A proline ends the target chain, at the tip of a short, charged tail that lay between the heavy and light chains of the starting antibody Fv. The target was a phosphopantetheine-binding protein, or possibly one domain of it, from an unclassified Nocardia.

Target sequence: MTATTTKVASYITSSFARDLVGTELPGDADLHAMGIVNSLGLVRLVSWVGQEFDIPVAELDFTPDQFHTVDRIVEFIRIHTDRRP

Starting design: VH: QVQLLQSGAELVRPGASVTLSCKASGYLFIGHYIHWVKQTPVRGLDWIGAFRAYNNKKASNQKVKGRAILTADKSSSTAYMELRSLTSEDSAVYYCTRFVNYPDERVWGTGTTVTVSS VL: DVLMTQTPLSLPVSLGGQASISCRSSQSVLDDNGDTLLEWYLQKPGQSPKLLIYKASNRASGVPDRFSGSGSGTDFTLKISRVETEDLGVYYCFQGEHSPFTFGGGTKLEIK

Folding the sequences together gives this model.
């Protein structure tokens, strides 16, 4: 498990599903379908991703399904980040 | 397509300053670092520093000791490097480039030759 | 600073021959995600550098499969099979994990 995957999964469990803290959240689990992240939670999650990974999310055109799983969020991060100098 | 277009050759005197430009197109300019690399025949390629306009993050090689000032103009999608207190050792070709995670979008500028002569 | 030591400095080869270039880093260039941030660039005469290999072994788009990168830890190798005239130029290894980013000293590939 990558450092990015761990950081994203930990934020999701601690912020939206505290009863799952310490439990492995599968990378392909649909957070919306499971009721973990609703529409308001999505706004918080996108904002956190932008701040934590220095991604200008307000300038980007993306769809909510890009944030429905940990794996998709990690892919979004990979696409929109640079190597830190 | 991603492009980095660099300004033309510069002939300058020792002790002066020069500002090099790198105009970006084809991507979200403010979201990515622009890196600057110096090339001489003796030392090859030397990384100078990087600047990211979105949040004004920057890094620089301690070897330039603050003589390289990195900035950008968001409205024109142009990165700048000002080199101060020039000596003959600053004569080089200077490149701007992107070191992004997607290799298909890695582009180097055409280079700007700076000649410092008395 | 991470020192990138490249050998040889000059590499004469016959057309159609094979070339092998070594790059050694003074410390690991593995990032937090398990990726090895070691790259190979080719600079042809009069041109800007161009990416050949990223993450030690992955070919960039459009790079022929006669180019291969390998290595782990601190030892890396670029191999070129069936050298062609368009392969001539200076090859640089590069590490992008530790600031300041650093390049190897270069290897000039030339026809003997």
């Amino acid at each position: 498990m990558t450092a990015t995957t761990t950081k994203v999964a930990s934020y999701i469990t601690s912020s939206f599903a505290r009863d799952l803290v310490g439990t492995e959240l599968p990378g392909d689990a649909d957070l919306h379908a499971m009721g973990i992240v609703n529409s308001l939670g999505l706004v918080r999650l996108v904002s956190w991703v932008g701040q934590e990974f220095d991604i200008p999310v307000a300038e980007l055109d993306f769809t909510p399904d890009q944030f429905h799983t940990v794996d998709r969020i990690v892919e979004f991060i990979r696409i929109h980040t640079d190597r830190r100098p | 397509q991603v492009q980095l277009l660099q300004s033309g050759a510069e002939l300058v005197r020792p002790g002066a300053s020069v500002t090099l430009s790198c105009k970006a197109s084809g991507y979200l300019f403010i979201g990515h670092y622009i890196h600057w690399v110096k090339q001489t025949p003796v030392r090859g390629l030397d990384w100078i520093g990087a600047f990211r306009a979105y949040n004004n993050k920057k890094a620089s090689n301690q070897k330039v000791k603050g003589r390289a000032i990195l900035t950008a103009d968001k409205s024109s999608s142009t990165a700048y490097m000002e080199l101060r207190s020039l000596t003959s050792e600053d004569s080089a070709v200077y490149y701007c480039t992107r070191f992004v995670n997607y290799p298909d979008e890695r582009v180097w500028g055409t280079g700007t030759t700076v000649t410092v002569s008395s | 600073d991470v020192l990138m030591t490249q050998t040889p400095l000059s590499l004469p080869v016959s057309l159609g021959g094979q070339a092998s270039i070594s790059c050694r880093s003074s410390q690991s260039v593995l990032d937090d995600n398990g990726d090895t941030l070691l790259e190979w660039y080719l600079q042809k005469p009069g041109q800007s550098p161009k990416l050949l290999i990223y993450k030690a072994s992955n070919r960039a788009s459009g790079v022929p499969d006669r180019f291969s990168g390998s290595g782990s830890g601190t030892d890396f190798t670029l191999k070129i099979s069936r050298v062609e005239t368009e392969d001539l130029g200076v090859y640089y290894c590069f590490q992008g994990e530790h600031s300041p980013f650093t390049f190897g000293g270069g290897t000039k590939l030339e026809i003997k």

Every structure and every effect on binding described here came from computation rather than experiment. Residues are numbered sequentially along each chain, not by an antibody scheme.

At the start, that proline, target Pro85, rested among heavy Tyr33, His35, Trp47, Ala50 and Ala59 and light Phe101. Earlier in the tail, target Asp82 faced heavy CDR-H1 and target Arg83 faced the light chain. Elsewhere, CDR-H2 met the target loop around Asp54, CDR-H3 met the helix carrying Arg78 and Ile79, and CDR-L1 reached the target's N-terminus. Each round edited the best design so far, called the template.

## Round 1: light Phe101

Light p.Phe101Val, in CDR-L3, was a predicted loss for binding. The phenylalanine ring had lain against target Arg83, Arg84 and Pro85, and with valine the complex could not be modelled with confidence. A broad ring suits both proline and the hydrocarbon stems of arginines, and valine was probably too short to cover that stretch. The starting design remained the template.

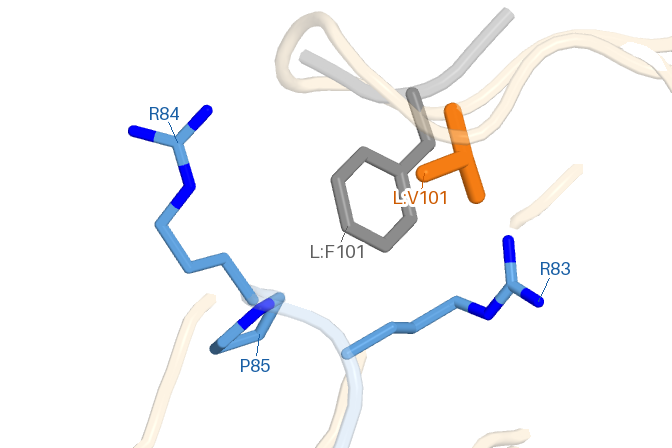
Light p.Phe101Val is shown with the old side chain in gray, the new one in orange, and target Arg83, Arg84 and Pro85 in blue. Each close-up shows one of several predicted models, with close polar atoms joined by dashes; the text follows the consensus of the predictions, so the two can differ.

## Round 2: heavy Tyr54

For the heavy p.Tyr54Trp variant, binding was expected to be on par with the template's. This CDR-H2 tyrosine rested on target Pro56, and the larger tryptophan spread onto target Asp54 and Ile55 as well. Meanwhile, heavy Arg52 stopped packing against Asp54, so the wider coverage may have been offset by a neighbor's loss. The edit was not kept.

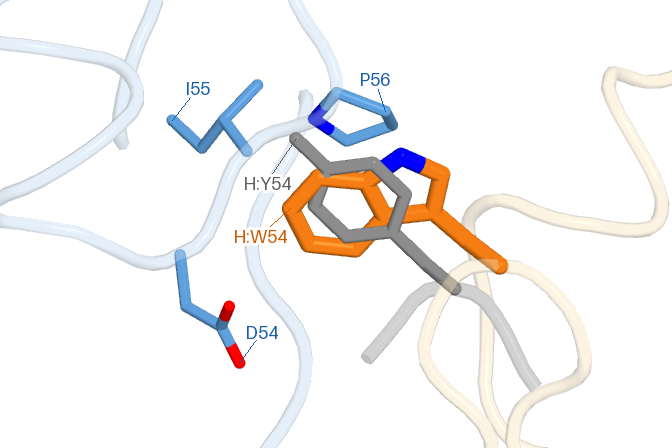
Heavy p.Tyr54Trp is shown with target Asp54, Ile55 and Pro56.

## Round 3: heavy Tyr33

With heavy p.Tyr33Arg, in CDR-H1, the predicted strength of binding shrank. Tyrosine had hydrogen-bonded through its backbone to target Asp82 and packed against both Asp82 and Pro85. The arginine variant gave no reliable bound arrangement. Although arginine near an aspartate looks attractive, a flexible, charged side chain was probably a poor substitute for a ring beside the proline. Tyrosine stayed.

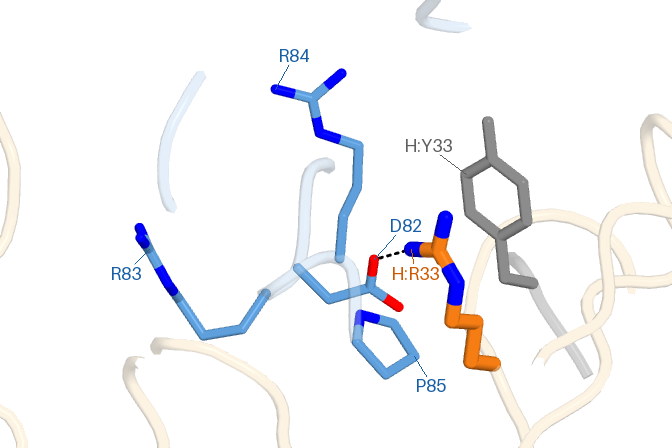
Heavy p.Tyr33Arg is shown with target Asp82, Arg83, Arg84 and Pro85.

## Round 4: light Leu37

The light p.Leu37Lys variant underperformed the template in modelled binding. Leucine, in CDR-L1, had packed against target Arg83, whereas the lysine variant's placement was too uncertain to read contacts from. A plausible explanation is that the edit replaced a nonpolar support for that arginine with a repelling positive charge. It was dropped.

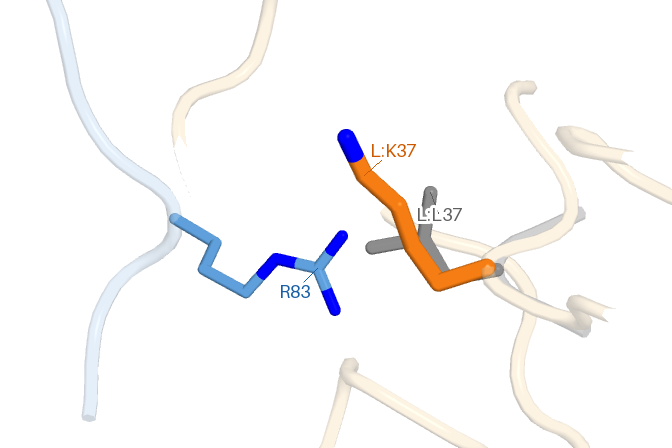
Light p.Leu37Lys is shown with target Arg83.

## Round 5: light Asp32

Light p.Asp32Leu was computed to be binding-neutral. This CDR-L1 aspartate only grazed target Ala3, and leucine found no consistent partner. Elsewhere, heavy Ile30 lost its contact with target Glu59. A hydrophobic side chain generally helps when it has a surface to cover, and this peripheral position seemed to offer none. The template was unchanged.

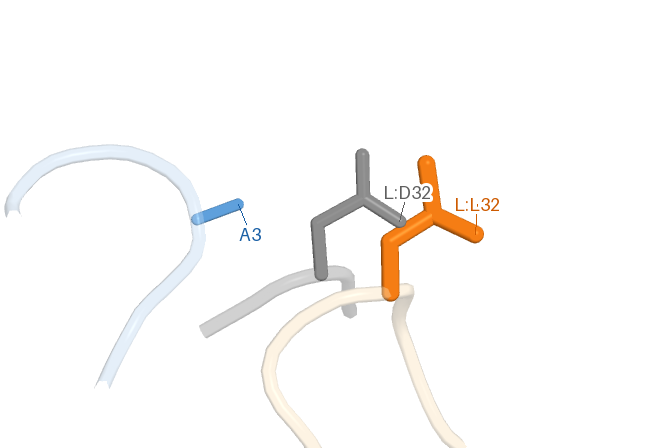
Light p.Asp32Leu is shown with target Ala3.

## Round 6: heavy Tyr54

For the heavy p.Tyr54Arg variant, binding was expected to be weaker than the template's. Tyrosine had rested on target Pro56, but with arginine no dependable model of the complex emerged. Since tryptophan had been tolerated, the position appeared to prefer an aromatic face against the proline over a positive charge, even with target Asp54 nearby. The edit was set aside.

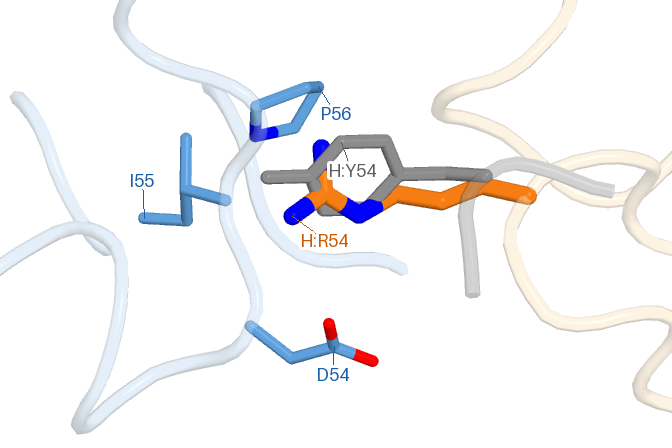
Heavy p.Tyr54Arg is shown with target Asp54, Ile55 and Pro56.

## Round 7: light Asn33

With light p.Asn33Trp, the computed strength of binding fell. Asparagine, in CDR-L1, had touched target Thr2 and hydrogen-bonded to the backbone of Ala3 and Thr4, as well as to the Thr4 side chain. The tryptophan variant could not be placed confidently on the target. A small amide can both donate and accept hydrogen bonds close to a backbone, a role the bulky indole probably could not fill. Asparagine was retained.

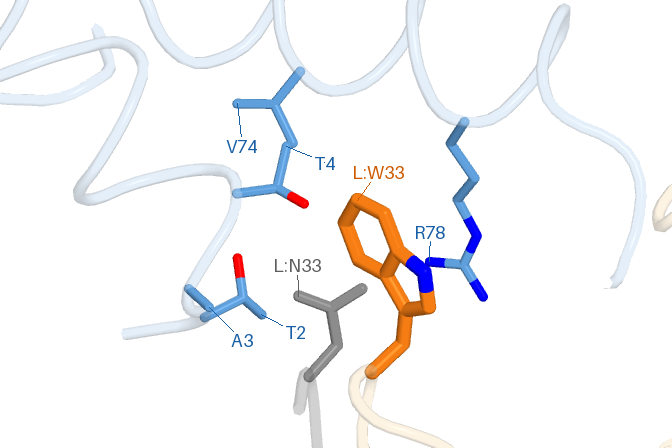
Light p.Asn33Trp is shown with target Thr2, Ala3, Thr4, Val74 and Arg78.

## Round 8: heavy Phe99

The heavy p.Phe99Tyr variant paralleled the template in predicted binding. Phenylalanine, in CDR-H3, only brushed target Asp82 and Arg83, while tyrosine packed against Arg83. The close approach of heavy Arg106 to the like-charged Arg83 disappeared, but so did the salt bridge from light Glu39 to Arg83 and the contact of heavy Ile30 with target Glu59. These changes may have roughly cancelled, and the edit was not carried forward.

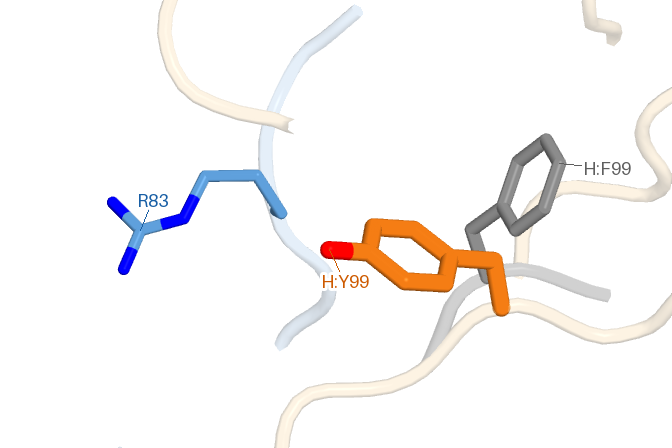
Heavy p.Phe99Tyr is shown with target Arg83.

## Round 9: heavy Asn55

Heavy p.Asn55Arg, in CDR-H2, was a large predicted gain for binding. Asparagine had hydrogen-bonded to target Asp54. Arginine formed a salt bridge with that aspartate and also hydrogen-bonded to target Gln51 in the adjoining helix. Its combination of reach and positive charge likely suited this acidic, polar patch.

The surroundings shifted too. Heavy His32 gained packing against target His80, and heavy Tyr54 against target Asp54. In exchange, heavy Lys57 lost its salt bridge to Asp54, heavy Arg52 lost its hydrogen bond to that residue's backbone, and heavy Ile30 left target Glu59. The improvement may therefore have reflected the whole rearrangement. This variant became the template.

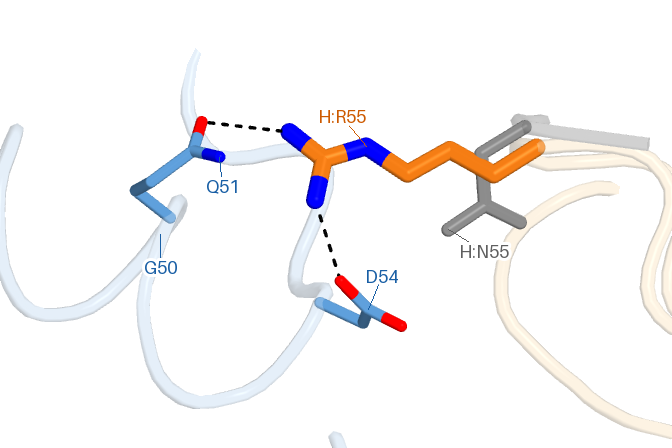
Heavy p.Asn55Arg is shown with target Gly50, Gln51 and Asp54.

## Round 10: heavy Tyr33

For the heavy p.Tyr33Met variant, binding was expected to be weaker than the new template's. Methionine preserved the backbone hydrogen bond to target Asp82 and the contact with Pro85, but no longer packed against Asp82. Around the proline, light Ser99 came into contact as heavy Ala50 withdrew. With both arginine and methionine falling short, tyrosine's broad, rigid ring seemed to matter beyond the backbone bond. It stayed in place.

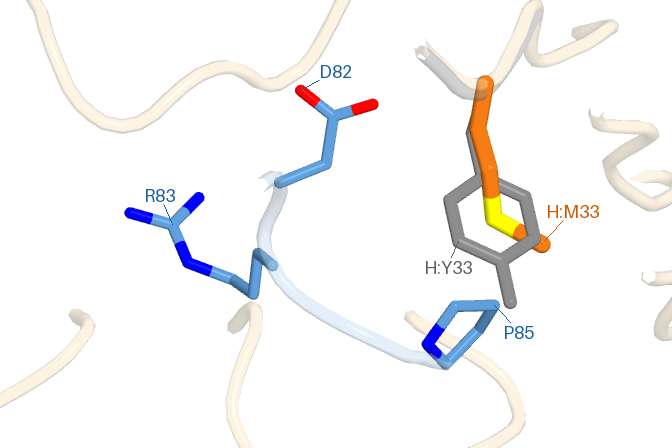
Heavy p.Tyr33Met is shown with target Asp82, Arg83 and Pro85.

## Round 11: heavy Arg55

With heavy p.Arg55Tyr, the modelled strength of binding shrank sharply. Arginine had linked target Gln51 and Asp54, and the tyrosine variant yielded no trustworthy bound structure. Tyrosine, like the original asparagine, can form hydrogen bonds but carries no positive charge. That both fared much worse than arginine supported the idea that a long, charged side chain suited this position. Arginine was kept.

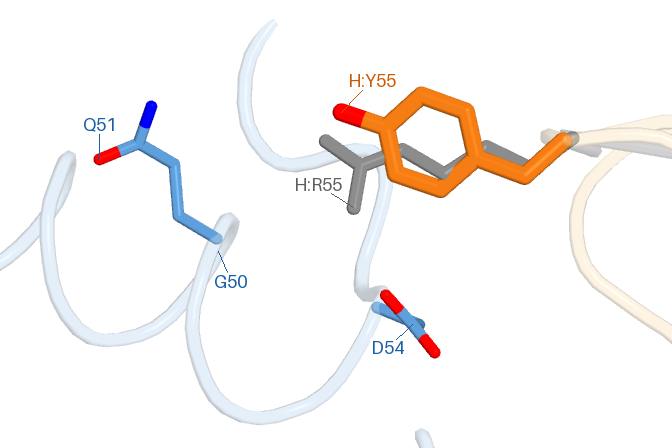
Heavy p.Arg55Tyr is shown with target Gly50, Gln51 and Asp54.

## Round 12: heavy Asn101

The heavy p.Asn101Gln variant roughly matched the template in computed binding. Asparagine, in CDR-H3, hydrogen-bonded to the backbone of target Arg78 and Thr81 and packed against Arg78. Glutamine, longer by a methylene group, bonded to the Thr81 side chain instead. The end of this helix apparently accommodated either amide, and the template kept its asparagine.

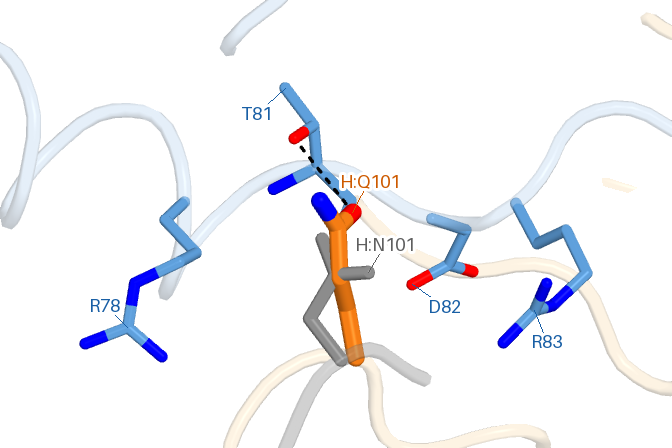
Heavy p.Asn101Gln is shown with target Arg78, Thr81, Asp82 and Arg83.

## Round 13: heavy Lys57

Heavy p.Lys57Tyr was predicted to be binding-neutral. Since the arrival of heavy Arg55, this CDR-H2 lysine had made only marginal contact with target Asp54. Tyrosine formed a hydrogen bond to it, but perhaps an aspartate already held in a salt bridge had little more to offer. A new hydrogen bond also has to repay the cost of displacing water. The edit was not adopted.

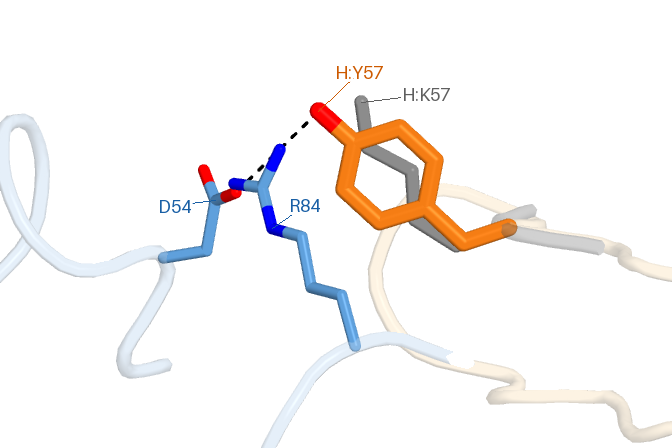
Heavy p.Lys57Tyr is shown with target Asp54 and Arg84.

## Round 14: heavy Tyr102

For the heavy p.Tyr102Ile variant, binding was expected to be far stronger than the template's. Tyrosine, in CDR-H3, had hydrogen-bonded to target Glu75 and leaned on Ile79. Isoleucine gave up the hydrogen bond and kept the Ile79 contact, while heavy Ile30 gained packing against target Pro56.

A compact aliphatic side chain may have fitted the helix better and let the neighboring loops settle, although the contacts alone did not explain so large an effect. The edit joined heavy p.Asn55Arg in the template.

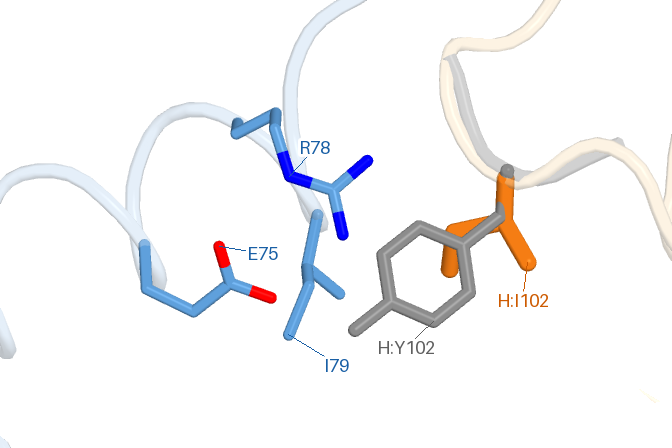
Heavy p.Tyr102Ile is shown with target Glu75, Arg78 and Ile79.

## Round 15: heavy His32

With heavy p.His32Thr, in CDR-H1, the predicted strength of binding declined. Histidine had packed against target His80 and Asp82 and hydrogen-bonded to Asp82, whereas threonine retained only the Asp82 packing. New contacts from heavy Val100 to target Asp82 and from light Ser99 to target Pro85 did not make up the difference. Threonine, though polar, probably lacked histidine's reach. The edit was discarded.

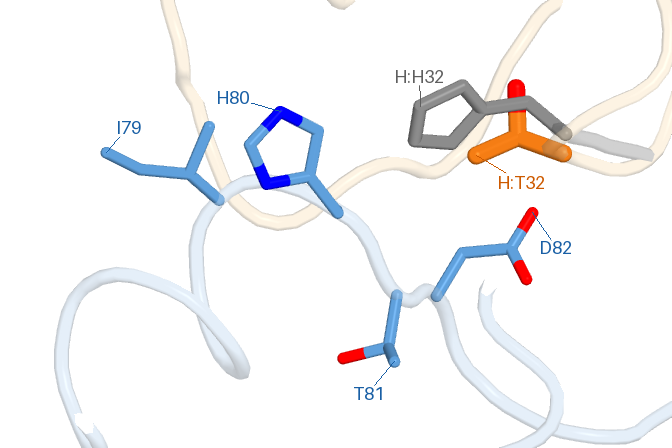
Heavy p.His32Thr is shown with target Ile79, His80, Thr81 and Asp82.

## The resulting design

The best design overall was heavy p.Asn55Arg + p.Tyr102Ile, with the light chain unchanged. It was predicted to bind far better than the starting design, and its interface was modelled with confidence.

Final design: VH: QVQLLQSGAELVRPGASVTLSCKASGYLFIGHYIHWVKQTPVRGLDWIGAFRAYRNKKASNQKVKGRAILTADKSSSTAYMELRSLTSEDSAVYYCTRFVNIPDERVWGTGTTVTVSS VL: DVLMTQTPLSLPVSLGGQASISCRSSQSVLDDNGDTLLEWYLQKPGQSPKLLIYKASNRASGVPDRFSGSGSGTDFTLKISRVETEDLGVYYCFQGEHSPFTFGGGTKLEIK

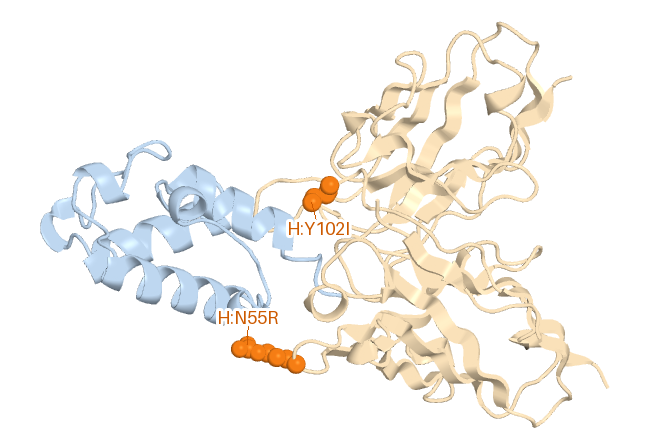
The whole final complex is shown with the target in pale blue, the binder in pale orange, and the side chains changed by heavy p.Asn55Arg + p.Tyr102Ile as orange spheres.

## What this target wanted from a binder

The predictions favored a long, positive side chain at heavy 55, where arginine engaged target Gln51 and Asp54, and a compact hydrophobic one at heavy 102, where isoleucine met target Ile79. They also favored aromatic rings against the target's prolines: heavy Tyr33 and light Phe101 at Pro85, and tyrosine or tryptophan at heavy 54 against Pro56. Heavy His35, Trp47, Ala50 and Ala59 completed the surroundings of Pro85 but were never varied.

Along the rest of the tail, the models preferred the hydrogen-bonding ring of heavy His32 at target Asp82 and the nonpolar light Leu37 against target Arg83, whose salt-bridge partner in the final design was light Asp31. At the target's N-terminus, they preferred the small amide of light Asn33 to a bulky ring.

The predictions argued against shortening light Phe101 or heavy His32, and against trading packing residues for positive charges at heavy 33, heavy 54 or light 37. The alternatives tried at heavy 57, 99 and 101 and light 32 made little computed difference. Added positive charge was favored only where it replaced a polar residue that already faced an acidic partner.